An aspartate that follows two valines on a beta strand marks this site on the target, a cyclic nucleotide-binding domain-containing protein from unclassified Chloroflexota. The binder is an antibody Fv. All structures and binding effects here are model predictions, and experiments might show otherwise.

Target: MARDERVERLRKVNLFSACTEKQLEFIATRVEDLDFKAGKVLCEQGRSGGEFFIVLSGEAEVQRDGKVVDTIGEGDHFGEIALLDNGPRTATVTAKTPMRCLVLAPRQFQDVLHQNAEIAVHMLHDVTRRLRAATTPPKD

Starting design: VH: QVQLQESGPGLVKPSQTLSLTCSFSGFSLDDYGYGVGWIRQPSGKGLEWLAHIKEYGYTRYNPSLKSRLTISKDTSKNQVSLKITSVTAADTAVYFCARLIYYNKRFDSWGQGTLVTVSS VL: DIQMTQSTSSLSASVGDRVTITCRASQSISGLLNWYQQKPGKAVKLLIYWTDNLQSGVPSRFSGSGSGTDYTLTISSLQQEDFATYFCQQRYSLALTFGQGTKLEIK

Computed backbone of the complex, before any changes:
Amino acid sequence: MARDERVERLRKVNLFSACTEKQLEFIATRVEDLDFKAGKVLCEQGRSGGEFFIVLSGEAEVQRDGKVVDTIGEGDHFGEIALLDNGPRTATVTAKTPMRCLVLAPRQFQDVLHQNAEIAVHMLHDVTRRLRAATTPPKD
Amino acid sequence: QVQLQESGPGLVKPSQTLSLTCSFSGFSLDDYGYGVGWIRQPSGKGLEWLAHIKEYGYTRYNPSLKSRLTISKDTSKNQVSLKITSVTAADTAVYFCARLIYYNKRFDSWGQGTLVTVSS
Amino acid sequence: DIQMTQSTSSLSASVGDRVTITCRASQSISGLLNWYQQKPGKAVKLLIYWTDNLQSGVPSRFSGSGSGTDYTLTISSLQQEDFATYFCQQRYSLALTFGQGTKLEIK
Repeated sequence: MARDERVERLRKVNLFSACTEKQLEFIATRVEDLDFKAGKVLCEQGRSGGEFFIVLSGEAEVQRDGKVVDTIGEGDHFGEIALLDNGPRTATVTAKTPMRCLVLAPRQFQDVLHQNAEIAVHMLHDVTRRLRAATTPPKD
Repeated sequence: QVQLQESGPGLVKPSQTLSLTCSFSGFSLDDYGYGVGWIRQPSGKGLEWLAHIKEYGYTRYNPSLKSRLTISKDTSKNQVSLKITSVTAADTAVYFCARLIYYNKRFDSWGQGTLVTVSS
Repeated sequence: DIQMTQSTSSLSASVGDRVTITCRASQSISGLLNWYQQKPGKAVKLLIYWTDNLQSGVPSRFSGSGSGTDYTLTISSLQQEDFATYFCQQRYSLALTFGQGTKLEIK
């Protein structure tokens, strides 16, 4: 993917909504554009894990504790929780179809956060909303 | 309070482009995790999802109709528009817009719907 | 696309009855299913999401269950206001699909 196309795709990512053009260009130099076959496990719950993913095309299944909890696709991101808390992956993400993603290695992810505090605030809001959406009401 | 309202032409001739507008209040597409979707219902028939759009213009389309559909937003006006090209009698339906809760892919608040009739 | 089938298009019942409406998916959807209610001249209303979670403001007489390909909506004691058409919707695929609907009528 050409750099201008990466910037355009990044501009549409909710997480980067407060980024300037220069900040988007910086992020575009840090991402890796990767293809994954259907069936590939991109994140595995409980494992130490590093990469942050932005989905460009395809669909993935999200599992937690052996149960499917969501499906994600173009424009979605995942993998940030383990990087933010330096802990294990909180869900297993498996490609349902062939996928294309922009991928940030842990060091590149940290560089992006340190360069733009607004990204970190957006990530907190998005993670919080996703967490609320994934939890079911207490069973009593 | 979340409210959505559809507006459209009422009557459209075959082969023309159908344009619909959803005006909404009580939320913003700048808010995390919200979207707006379009669903239609032919008379006496079930519901058919057409498209939705979320913050920053990410769109999804019903694959069977994708070549004829364009969804767009105007965040400053709290409006979402849908265009359907090359309409036929099969496009006659009540058209709804609804708020999408993206992370659960549920439509938690709906407009009242607007009837569009395709007739020569 | 995942096809959702509500095999019963119309169902007659009386106030106070226990009513069950079924929905079958063309493949496993792993519980990622919602239910909606539609009354003539009214906005469509979300009832249940994620198989069995009641949307805020929905009476407790509504419940959902199911797994894999087979799902049900149950109304434990039918009320006058429950006569409506009910639709299921899957969210396992990002190409969202609805069932054809089951109309619940007064017997």

H: and L: mark the binder's heavy and light chains, and unprefixed residues belong to the target. Numbering is sequential along each chain. The starting design is the first running best.

## Design 1

How does L:N53H + L:Y92D fare? L:N53 in CDR-L2 grazes T136. L:Y92 in CDR-L3 lies against V68 and K96, hydrogen-bonds to E61, and bonds through its backbone to T71 and K96.

Prediction: It is inferior by the score, with no reliable pose. Aspartate probably gives up aromatic packing and brings a repelling charge near E61.

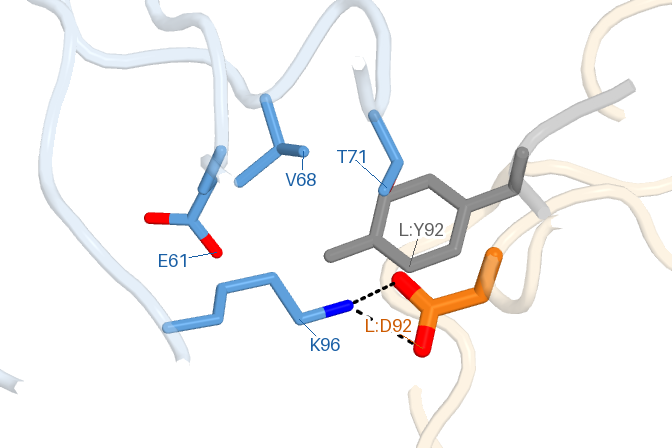
L:Y92D near E61, V68 and K96, with the old side chain gray, the new one orange and target residues blue. Dashes in these pictures mark polar contacts in a single prediction; the text follows the consensus of the predictions, so the two can differ.

## Design 2

What follows from H:Y102N + L:L32Y + L:R91M? H:Y102 in CDR-H3 hydrogen-bonds to D76, L:L32 in CDR-L1 covers V69 and D70, and L:R91 in CDR-L3 forms a salt bridge with D70.

Prediction: The design scores as far inferior and cannot be placed with confidence. Weaker contact with both aspartates, or crowding by the new tyrosine, could be responsible.

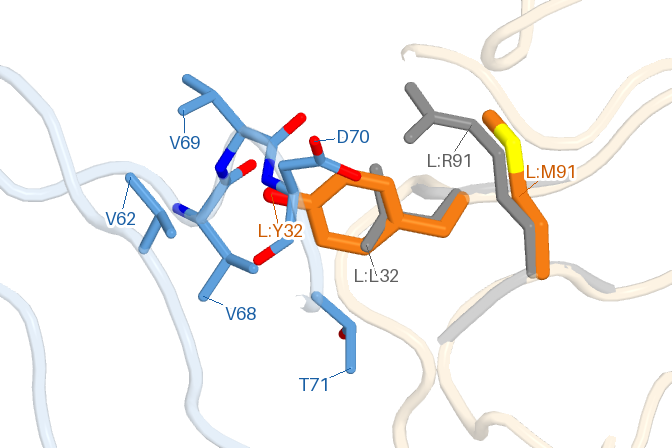
L:L32Y + L:R91M near V69 and D70, overlaid on the earlier pose.

## Design 3

L:L32 rests on V69 and D70, framework residue L:Y49 has no stable target contact, and L:N53 brushes T136. What does L:L32W + L:Y49I + L:N53I do?

Prediction: By the score it is far inferior, and its placement is uncertain. Tryptophan may be too bulky where leucine meets the strand.

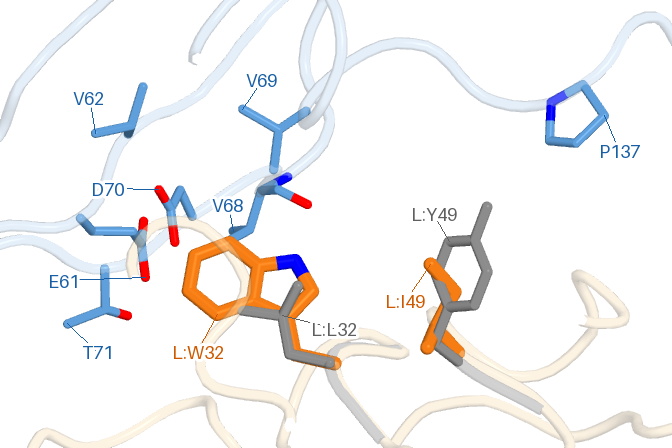
L:L32W + L:Y49I with V69, D70 and P137, overlaid on the earlier pose.

## Design 4

How does H:Y56Q + H:K105T + L:Y92R compare? H:Y56 in CDR-H2 touches N14 and S17. H:K105 in CDR-H3 pairs with D70 and bonds to the T71 backbone, while L:Y92 meets E61, V68, T71 and K96.

Prediction: It is far inferior, lacking a dependable pose. Threonine cannot form the salt bridge, and arginine may be repelled by K96.

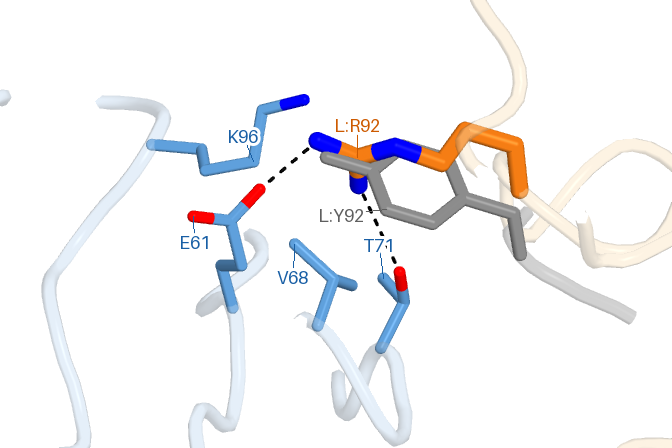
L:Y92R beside E61, V68 and K96.

## Design 5

H:R60 in CDR-H2 touches G73 and bonds to the E74 backbone, H:Y102 engages D76, and L:N53 skims T136. What comes of H:R60L + H:Y102S + L:N53M?

Prediction: The score marks it far inferior, and its contacts are unresolved. Both heavy-chain mutations probably remove hydrogen bonds to the same short stretch of target.

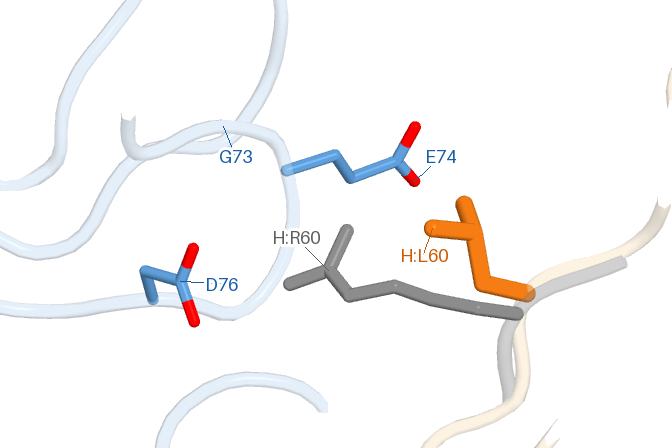
H:R60L near G73, E74 and D76.

## Design 6

What happens with L:N53I + L:Y92F? L:N53 hardly reaches T136, while L:Y92 lies on V68 and K96 and hydrogen-bonds to E61.

Prediction: This pair is far inferior, with no settled pose. Phenylalanine keeps the ring but lacks the hydroxyl, which may matter beside E61, although L:N53I could also contribute.

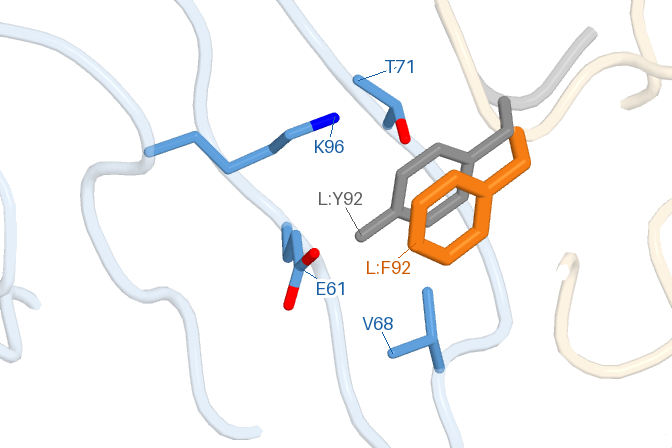
L:Y92F beside E61, V68 and K96.

## Design 7

H:Y32 in CDR-H1 leans on the target's H122, H125 and R129, L:L32 covers V69 and D70, and L:S93 grazes E59 and K96. Where does H:Y32D + L:L32K + L:S93T stand?

Prediction: It comes out far inferior by the score, without a trustworthy pose. Putting charges in place of two packing side chains is a plausible cause.

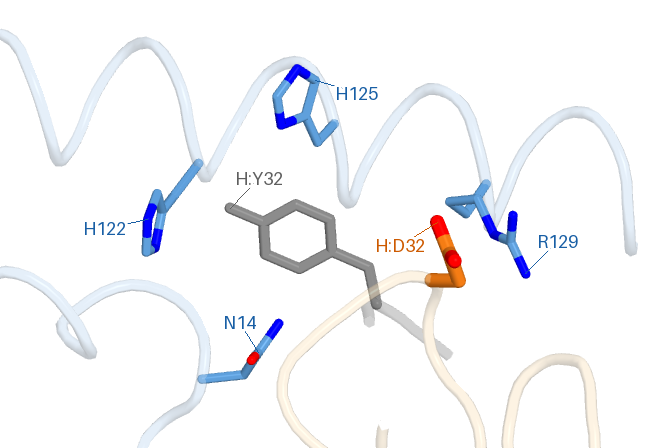
H:Y32D near the target's H122, H125 and R129, overlaid on the earlier pose.

## Design 8

What is the effect of H:K105E + L:L32E? H:K105 forms a salt bridge with D70, and L:L32 sits against V69 and D70.

Prediction: The result is far inferior, and no clear pose emerges. Two new negative charges beside D70 probably turn attraction into repulsion.

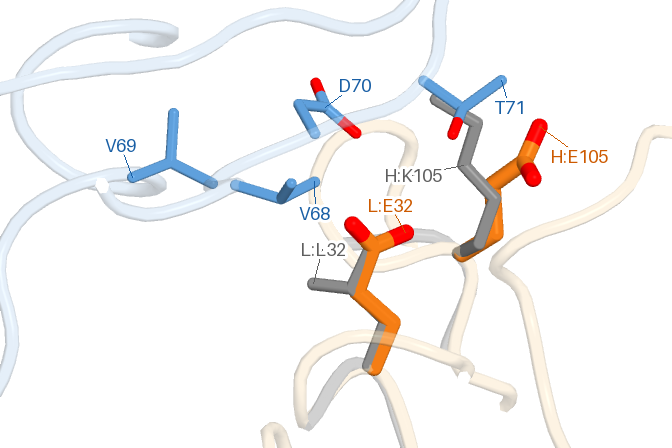
H:K105E + L:L32E near V69, D70 and T71, overlaid on the earlier pose.

## Design 9

In CDR-H2, H:E55 touches N14 and H:Y56 touches N14 and S17, while elsewhere L:R91 pairs with D70. How does H:E55Q + H:Y56F + L:R91T perform?

Prediction: It is inferior by the score, its placement uncertain. The heavy-chain mutations are conservative, so suspicion falls on threonine, which may be too short to reach D70.

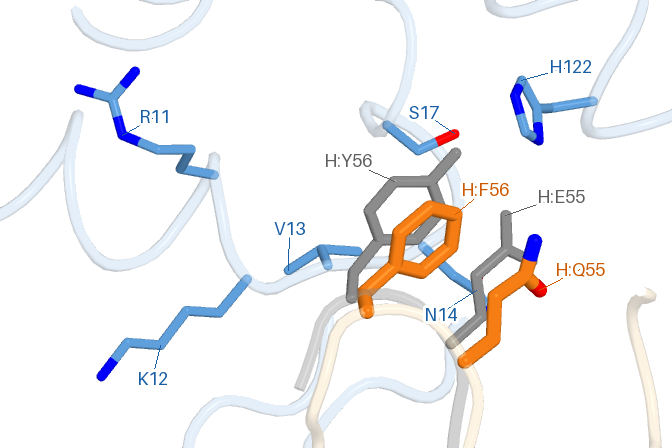
H:E55Q + H:Y56F near K12, N14 and S17.

## Design 10

What does H:Y34E + H:Y58V + H:K105H bring? H:Y34 in CDR-H1 brushes R129, H:Y58 in CDR-H2 spans K12, V13, E74 and G75, and H:K105 engages D70 and T71.

Prediction: It scores as far inferior, with no reliable pose. Valine probably cannot span that patch, and a mostly neutral histidine would replace lysine's charge poorly.

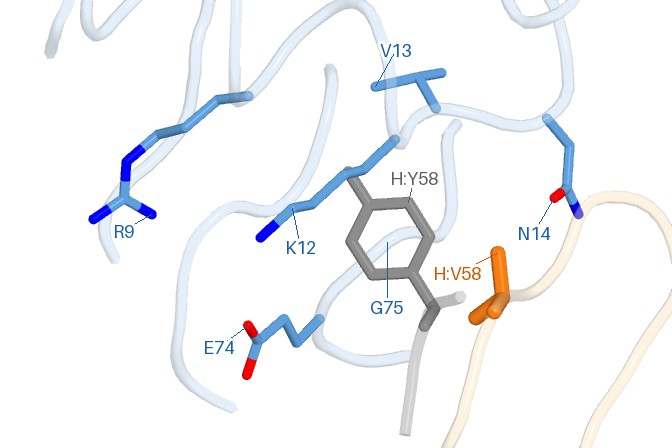
H:Y58V among K12, V13, E74 and G75.

## Design 11

H:Y32 rests on the target's H122, H125 and R129, and H:Y102 bonds to D76. How does H:Y32L + H:Y102N turn out?

Prediction: It is far inferior and cannot be confidently positioned. Losing either ring could cost packing, and asparagine may fall short of D76. The starting design remains the running best.

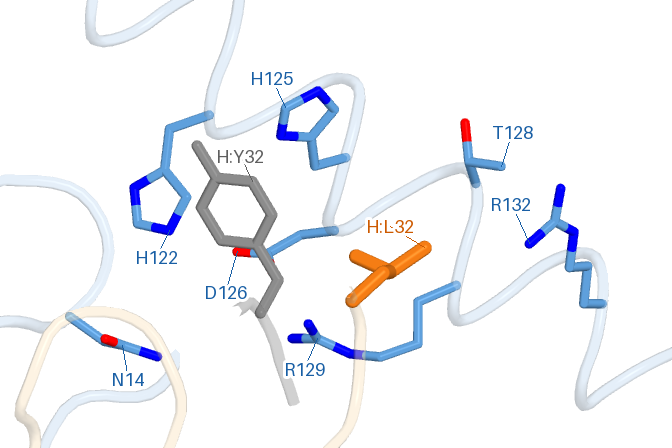
H:Y32L near the target's H122, H125 and R129.

## Design 12

What results from H:G35A + H:Y56F + H:N104R? H:G35 in CDR-H1 has no stable target contact, H:Y56 touches N14 and S17, and H:N104 in CDR-H3 grazes A133.

Prediction: It is superior by the score and becomes the running best. H:A35 still lacks stable contact, H:F56 keeps tyrosine's partners, and H:R104 brushes V69 and D70. Elsewhere, H:Y32 gains R130, L:L94 gains G73, and L:R91 bonds to the V69 backbone. Positive charge near D70 may help, but no mutation's effect is isolated.

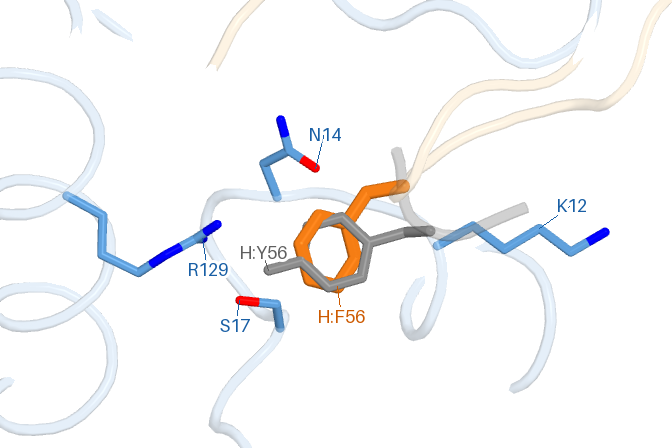
H:Y56F near K12, N14 and S17, with the old binder overlaid on the new pose.

## Design 13

H:G57 in CDR-H2 shares a backbone hydrogen bond with K12, H:R60 now engages D76 and the E74 backbone, and L:W50 in CDR-L2 covers K67 and V69. How does H:G57W + H:R60K + L:W50L fare?

Prediction: Against the running best it is far inferior, with unresolved contacts. Tryptophan may distort the loop at the glycine, while the other mutations may sacrifice reach and packing.

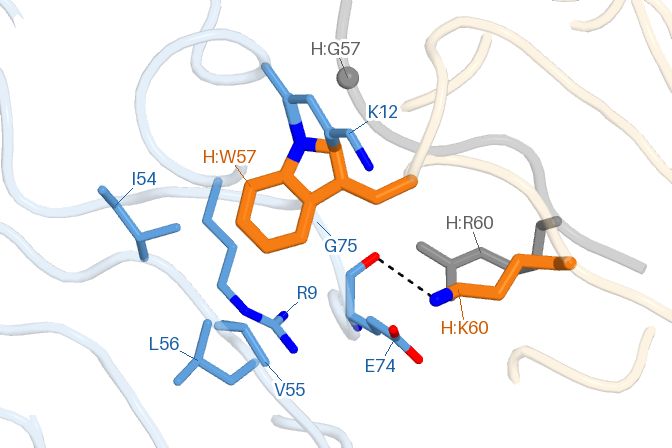
H:G57W + H:R60K near K12, E74 and G75.

## Design 14

What happens with H:Y103K + L:R91H? H:Y103 in CDR-H3 now grazes D70, while L:R91 pairs with D70 and bonds to the V69 backbone.

Prediction: By the score it is superior, and both mutations carry forward. H:K103 touches D140, while L:H91 only skims D70 and T71. H:K54 regains a starting salt bridge with D76, H:F56 meets K12, and the H:R104 backbone bonds to D70. The L:R91 salt bridge appears dispensable here, perhaps because these contacts compensate.

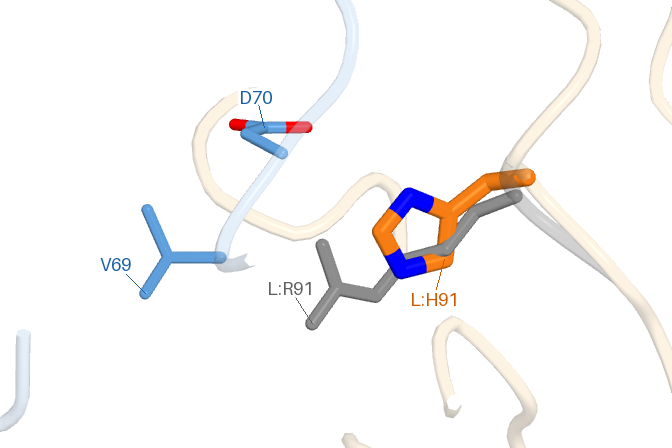
L:R91H beside V69 and D70.

## Design 15

L:L32 now covers V68, V69 and D70, and L:Y92 bonds to E61, T71 and K96. What does L:L32V + L:Y92F do?

Prediction: The design is far inferior by the score, without a dependable pose. Valine may leave a gap against the strand. The missing hydroxyl is again suspect, though L:Y92F is not tested alone.

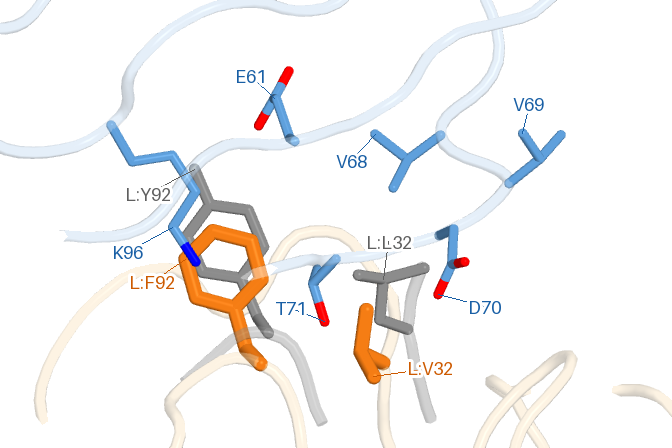
L:L32V + L:Y92F near E61, V68, V69 and K96.

## Design 16

How does H:G33R + H:K54R + H:E55Q compare? H:G33 in CDR-H1 lacks stable target contact, H:K54 in CDR-H2 pairs with D76, and H:E55 brushes N14.

Prediction: It scores as superior and becomes the running best. H:R54 keeps the salt bridge and adds a hydrogen bond to the G75 backbone, while H:R33 and H:Q55 add no contacts. Arginine's extra hydrogen-bond donors may explain the gain, though all three mutations arrive together.

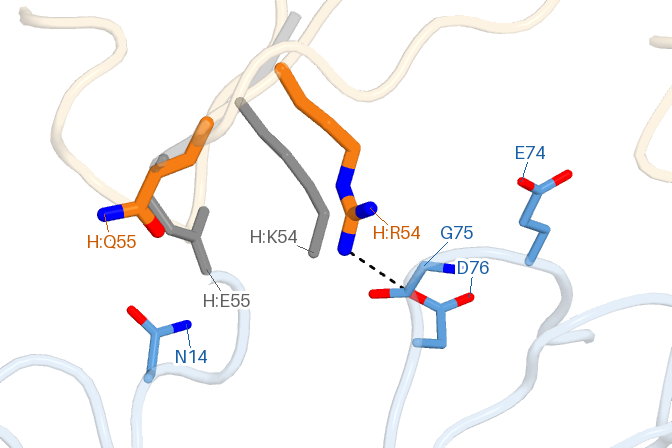
H:K54R + H:E55Q near N14, G75 and D76.

## What the predictions favor

Design 16 is the overall best, far superior to the start by the score, with a confidently modelled interface. It carries H:G33R + H:G35A + H:K54R + H:E55Q + H:Y56F + H:Y103K + H:N104R + L:R91H.

Final design: VH: QVQLQESGPGLVKPSQTLSLTCSFSGFSLDDYRYAVGWIRQPSGKGLEWLAHIRQFGYTRYNPSLKSRLTISKDTSKNQVSLKITSVTAADTAVYFCARLIYKRKRFDSWGQGTLVTVSS VL: DIQMTQSTSSLSASVGDRVTITCRASQSISGLLNWYQQKPGKAVKLLIYWTDNLQSGVPSRFSGSGSGTDYTLTISSLQQEDFATYFCQQHYSLALTFGQGTKLEIK

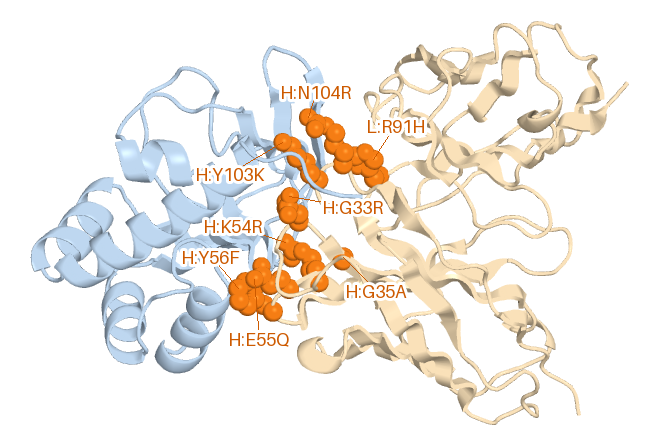
The final complex, with the target pale blue, the binder pale orange and side chains that differ from the start as orange spheres.

The predictions favor long, positive side chains facing the two aspartates: H:K105 at D70 and H:R54 at D76, where H:Y102 adds a hydrogen bond. H:R104 bonds to V69 and D70, although it sits near the like-charged R64.

They also favor hydrophobic cover for V68 and V69 from L:L32 and L:W50, and aromatic rings at H:F56 and H:Y58 against K12. L:Y92 lies on E61 and K96, with backbone bonds to T71 and K96, while L:L94 covers E59, T71 and I72.

Because every design combines mutations, the cautions are inferences. The predictions disfavor acidic residues facing D70 or E61, and every design replacing H:Y32, H:R60, H:Y102, H:K105, L:L32, L:N53 or L:Y92 is inferior. Evidence against changing L:N53 is weak, since it scarcely meets the target and always changes alongside a firmer contact. The safest reading is to keep the leucine at L:L32, the lysine at H:K105 and the tyrosines at H:Y102 and L:Y92.